Notebook: an antibody Fv against PncC

The target was nicotinamide-nucleotide amidohydrolase PncC, possibly only one domain of it. The binder was an antibody Fv, with heavy-chain residues marked H: and light-chain residues marked L:, each chain numbered straight through from its first residue. All structures and binding outcomes here came from a structure prediction model; none was measured. Substitutions were tried in turn, each design built on the running best.

Target sequence: MTLARDVVAAAIAKGLTITTAESCTGGMVSAAITDIAGSSAMFERGFVTYSNTAKVEMVSVSEATLDAHGAVSEEVAAQMATGAANAARADVAVSITGIAGPGGSEHKPEGRVCFGVAAGGSVQTKTVEFGPIGRAQVRQRSVEAALTLIAEAIDSL

Starting Fv sequence: VH: EVKLEESGGGLVQPGGSMKLSCVASGFEFDIFYMNWVRQSPEKGLEWVAEIRNFGRKSGTHYAESVKGRFTISRDDSKSSVYLQMNNLRPEDTGIYYCTRLRLINESYWGQGTLVTVSA VL: DIVLTQSPASLAVSLGQRATISCRASESLEGFLWNSLNWFQQKPGQPPKLLIYSASKLHSGVPARFSGSGSGTDFSLNIHPMEEDDIAMYFCQQKKKFPMTFGGGTKLEIK

In the starting pose, the heavy chain covered target loops around L16, R89 to D91 and G120 to G121. H:Y33 hydrogen-bonded to target D91 and lay against G120 and L157, while H:R56 formed a salt bridge with D91. H:L103 and H:I104 met the strand residues from A119 to Q124. On the light chain, L:F32, L:L33 and L:W34 covered a largely greasy patch including A145, T148 and L149, and L:F98 sat on L157.

The first design carried H:R52G, H:R56D and L:S54L. H:R52 had lain against target L16, H:R56 had bridged D91 and hydrogen-bonded to the backbone of R89 and A90, and L:S54 had hydrogen-bonded to Q124. The design was a far poorer predicted binder than the start, which remained the running best. None of the three new side chains was placed reliably. H:R56D put a negative charge where a positive one had faced D91, a likely contributor, though the three changes were not separated.

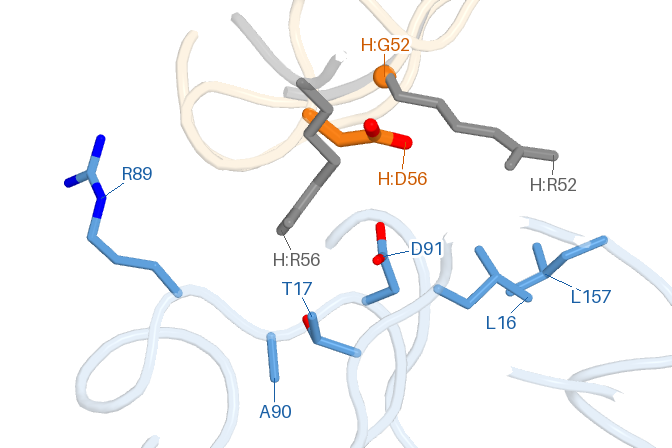
H:R56D and H:R52G near target L16, R89, D91 and L157, with the old side chains gray, the new ones orange and the target's residues blue. Throughout, dashed lines are the polar contacts of just the one model drawn; a bond that most other predictions lack is treated as absent in the text.

Next came H:Y33H and H:F54N. H:Y33 had touched D91, G120 and L157, and H:F54 had rested on target R89. Predicted affinity was lower than for the running best, and the design was set aside. H:H33 kept only a slight contact with D91, and H:N54 had no lasting one. H:R56 also lost its salt bridge with D91, although H:D30 gained one with R89. Both new side chains are smaller than the aromatic ones they replaced, which may explain part of the loss.

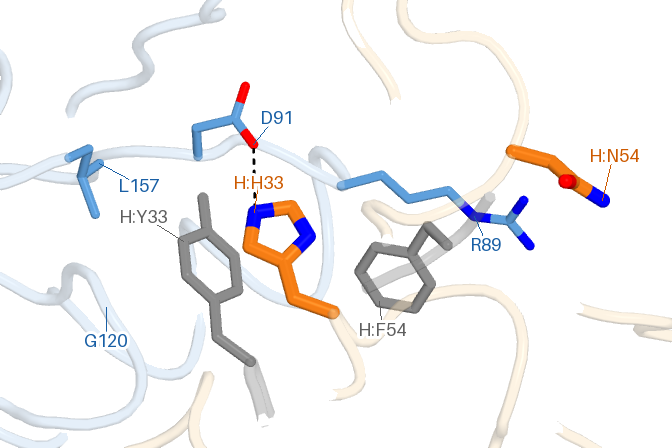
H:Y33H and H:F54N near target R89, D91, G120 and L157.

The third design paired H:R52I with H:L103M. H:R52 had lain against L16, and H:L103 against target A119 and S122. By the score it was far inferior to the running best, which stayed unchanged. Neither new side chain was placed reliably, so the contacts do not explain the result.

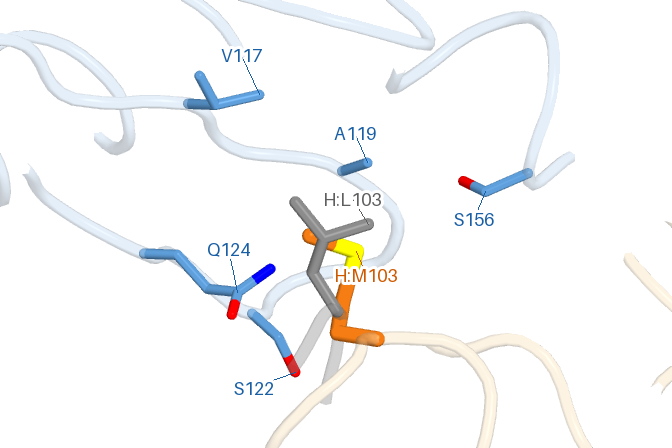
H:L103M near target V117, A119, S122, Q124 and S156.

H:I31Y and H:R52T followed. H:I31 had touched target N86 and shared a backbone hydrogen bond with G121, and H:R52 had again covered L16. The pair was predicted to weaken binding greatly, so it was not kept. H:Y31 still met N86 but lost the backbone bond to G121, while H:T52 made no lasting contact. Threonine is much shorter than arginine, which probably accounts for the lost contact at position 52.

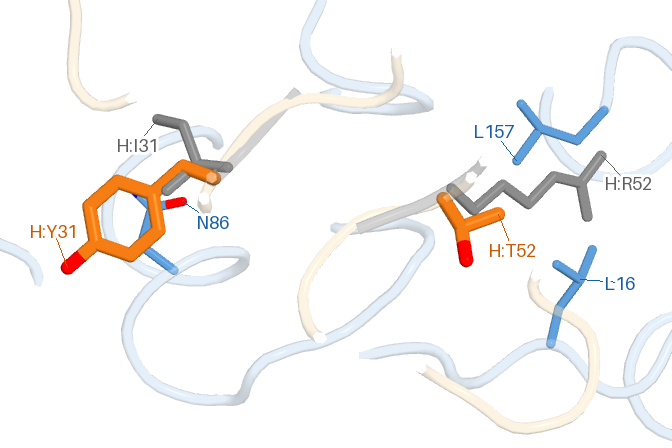
H:I31Y and H:R52T near target L16, N86 and L157.

Three substitutions then went in together: H:Y33L, H:F54T and L:K97N. The first two replaced the contacts with D91, G120, L157 and R89 already described; L:K97 had only grazed target D155 and S156. The design was expected to be a much weaker binder than the running best and was dropped. H:L33 kept its backbone bond and contact with G120 but lost D91 and L157. H:T54 found no lasting partner, and L:N97 still grazed D155. The loss of two aromatic side chains is a plausible cause.

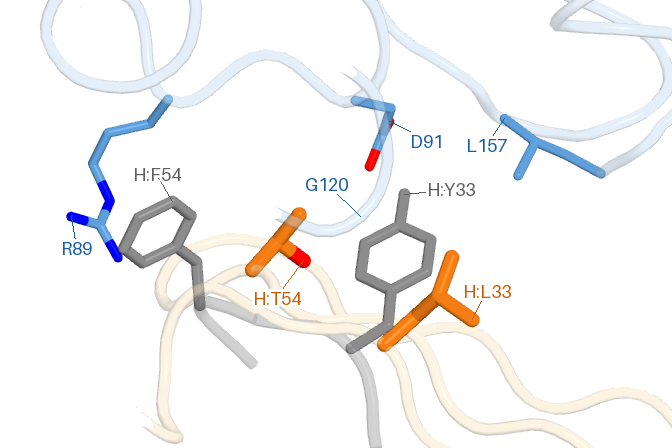
H:Y33L and H:F54T near target R89, D91, G120 and L157.

H:I31N and H:Y33W were tried next, replacing the side chain on N86 and the tyrosine between D91 and L157. This was a better predicted binder than the start, and both substitutions were carried forward. H:N31 gave up N86 but kept the backbone bond to G121. H:W33 kept its backbone bond to G120 and lay against L16, D91, G120 and L157. Tryptophan's larger aromatic surface probably helped, though the two changes were not tested apart.

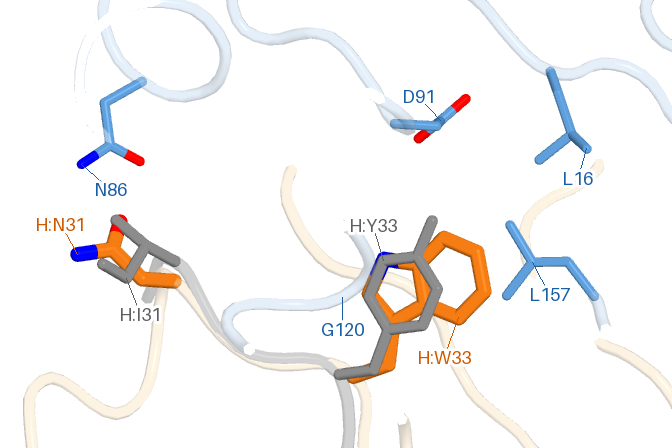
H:Y33W and H:I31N near target L16, N86, D91, G120 and L157.

On this new running best, H:N31T was combined with L:F98L. H:N31 held the backbone bond to G121; L:F98 shared one with D155 and sat on L157. Predicted affinity was far lower, and neither change was retained. H:T31 kept its bond, whereas L:L98 kept L157 but lost the bond to D155. Leucine also lacks the aromatic ring, so position 98 is the likelier source of trouble, though this was not isolated.

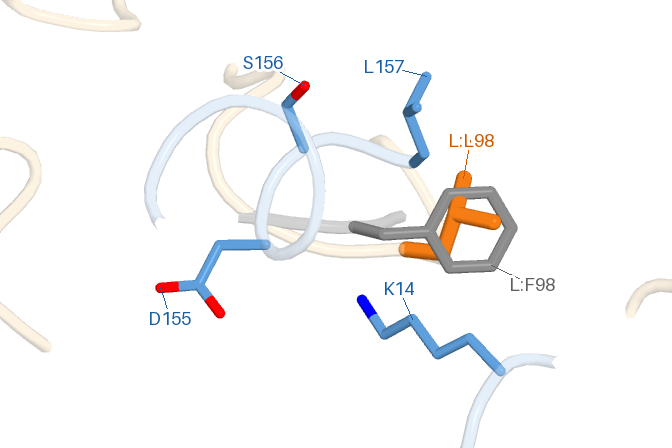
L:F98L near target K14, D155, S156 and L157.

The following design held H:L103G and L:G31L. H:L103 now lay against target Q124, and L:G31 made a slight contact with E152. It ranked as a far poorer predicted binder, leaving the running best in place. Neither new residue was placed reliably. Glycine has no side chain to replace leucine's greasy surface, which may have contributed.

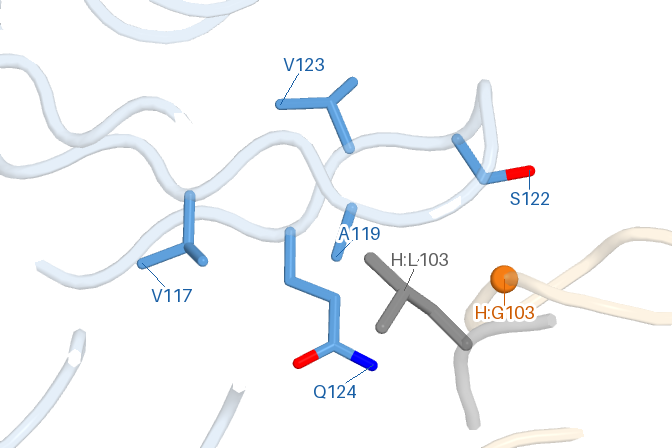
H:L103G near target V117, A119, S122, V123 and Q124.

H:R102H and H:I104T came next. H:R102 had touched S122, and H:I104 had lain against Q124. Together they were predicted to strengthen binding, and the design became the running best. H:H102 and H:T104 each hydrogen-bonded to Q124 and lay against it, with H:H102 also keeping S122. H:L103 gained a bond from its backbone to S122. Polar side chains probably suit the polar glutamine better than a purely greasy one at position 104.

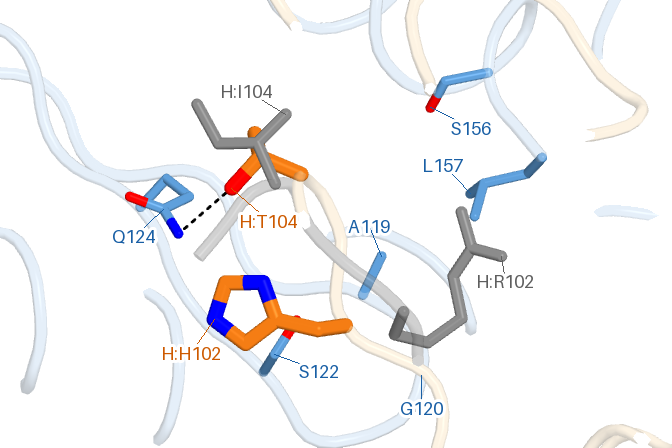
H:R102H and H:I104T near target A119, G120, S122, Q124, S156 and L157.

H:R52S and L:L33P were then introduced. H:R52 now hydrogen-bonded to the backbone of target K14 as well as covering L16; L:L33 lay against L149, with a bond from its backbone to E152. The design was far inferior by the score and was not adopted. H:S52 made no lasting contact, L:P33 moved to S156, and the whole pose shifted, costing H:W33 its backbone bond to G120. Serine is too short to replace arginine's reach, but the shift makes blame hard to assign.

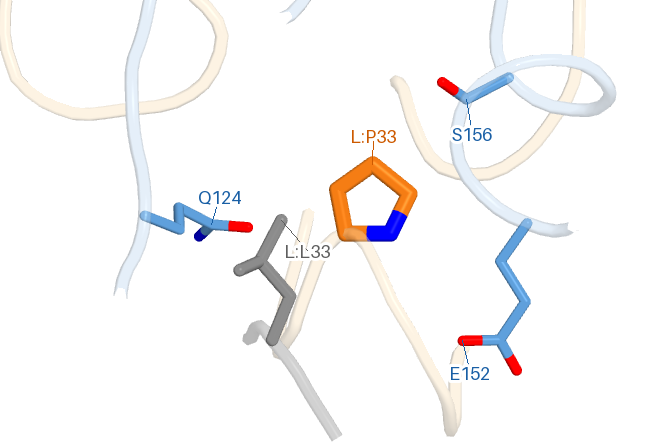
L:L33P near target Q124, E152 and S156, with the old binder laid onto the new pose.

L:F32L and L:K95T were paired next. L:F32 had covered V128, A145, T148 and L149, with a bond from its backbone to E152, and L:K95 had only brushed S156. Predicted affinity was essentially unchanged, so the running best stood. L:L32 kept T148 and the bond to E152 but lost the other three contacts, while L:T95 still brushed S156. H:L103 also lost several contacts. Leucine remains greasy, which may partly explain the tolerance.

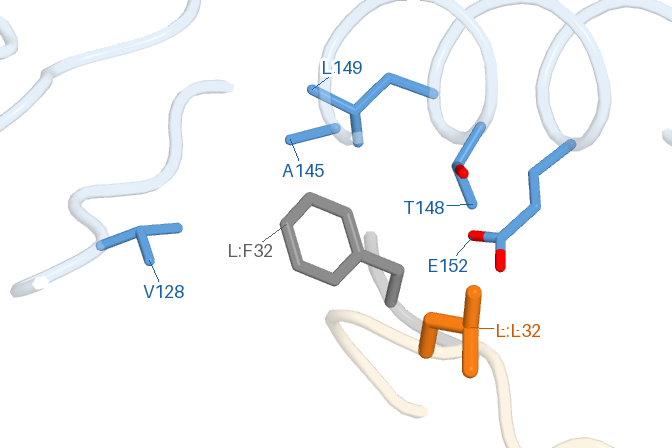
L:F32L near target V128, A145, T148, L149 and E152.

Another triple combined H:L101M, H:T104S and L:K96E. H:L101 had lain against G120, H:T104 had hydrogen-bonded to Q124, and L:K96 had lightly touched E152, D155 and S156. The design was a poorer predicted binder and was left behind. H:M101 had no lasting contact, H:S104 bonded to Q124 only through its backbone, and L:E96 lightly touched D155 and S156. Placing a negative charge near acidic D155 and E152 may have hurt, but the three effects cannot be separated.

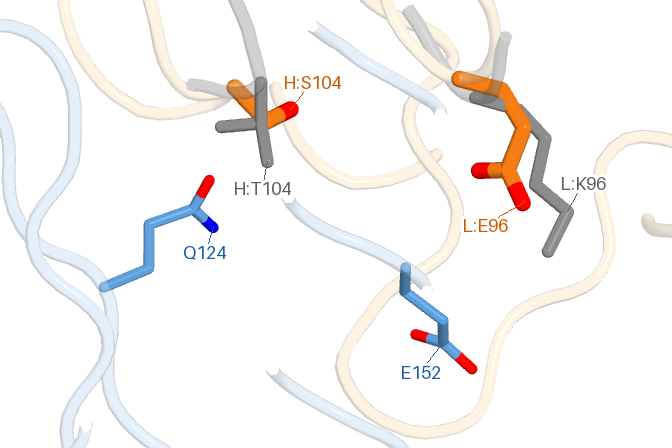
L:K96E and H:T104S near target Q124 and E152.

H:N31S, H:S58D and H:L101F followed. H:N31 now had only slight contact with G120 and G121, H:S58 had no lasting contact, and H:L101 lay against G120. The combination was expected to be a stronger binder than the running best, and all three were carried forward. H:S31 shared a backbone bond with G121, H:D58 still touched nothing lasting, and H:F101 met both G120 and L157. H:T104 lost its hydrogen bond to Q124. Phenylalanine's larger aromatic surface is one likely reason for the gain.

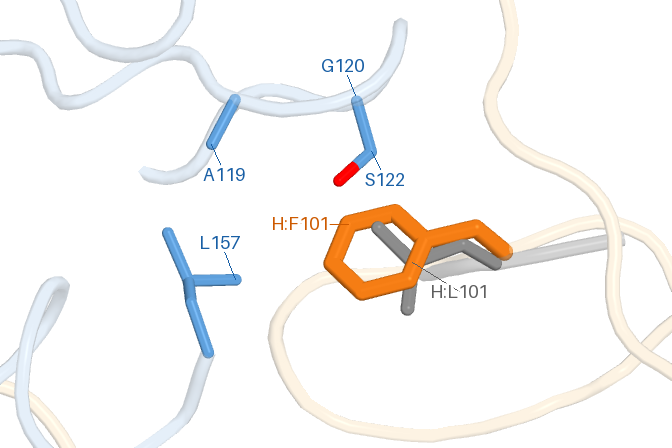
H:L101F near target A119, G120, S122 and L157.

The last design carried H:W33T, H:H102T and L:F98L. H:W33 had covered L16, D91, G120 and L157, H:H102 had touched S122, and L:F98 had sat on L157 with its backbone bond to D155. It was a far poorer predicted binder, so the running best held. H:T33 kept only the backbone bond to G120, and L:L98 again lost D155. H:T102 did gain contacts with A119 and G120 and a bond from its backbone to S122. Two aromatic side chains had gone, and H:F101 lost G120 and L157 as well, so a weakened greasy contact is the likely cause.

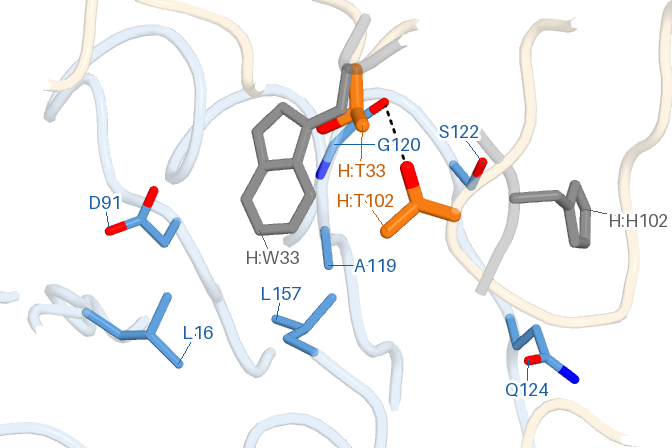
H:W33T and H:H102T near target L16, D91, A119, G120, S122, Q124 and L157.

The overall best was therefore the design with H:I31S, H:Y33W, H:S58D, H:L101F, H:R102H and H:I104T relative to the start, its light chain unchanged. It was predicted to bind far better than the starting Fv.

Final Fv sequence: VH: EVKLEESGGGLVQPGGSMKLSCVASGFEFDSFWMNWVRQSPEKGLEWVAEIRNFGRKDGTHYAESVKGRFTISRDDSKSSVYLQMNNLRPEDTGIYYCTRFHLTNESYWGQGTLVTVSA VL: DIVLTQSPASLAVSLGQRATISCRASESLEGFLWNSLNWFQQKPGQPPKLLIYSASKLHSGVPARFSGSGSGTDFSLNIHPMEEDDIAMYFCQQKKKFPMTFGGGTKLEIK

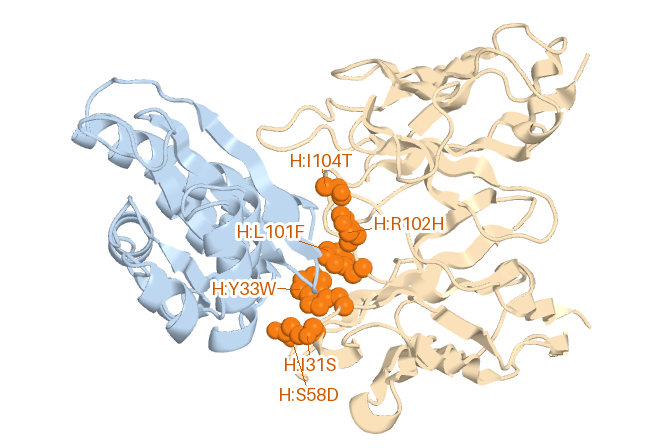
The whole final complex, with the target pale blue, the binder pale orange and the side chains that differ from the start shown as orange spheres.

For this target, the predictions favor a broad aromatic side chain at H:33, where tryptophan spans L16, D91, G120 and L157; histidine, leucine and threonine there all appeared in poorer designs. Phenylalanine at H:101 adds to the cover on L157, and phenylalanine at L:98 looks worth keeping, since both designs with leucine there fell far behind. Arginine seems preferred at H:52, where glycine, isoleucine, threonine and serine each came with a large loss, and at H:56, where its positive charge meets D91. All these losses came in combinations, so each lesson is provisional.

Near S122 and Q124, histidine at H:102 and threonine at H:104 were favored as a pair, with leucine kept between them at H:103. H:31 accepted small polar asparagine or serine in improved designs, while L:32 seemed to tolerate leucine. The predictions advise against negative charge facing D91 and, more tentatively, near E152 and D155. They also caution against trimming the large side chains that cover L157, and against proline at L:33.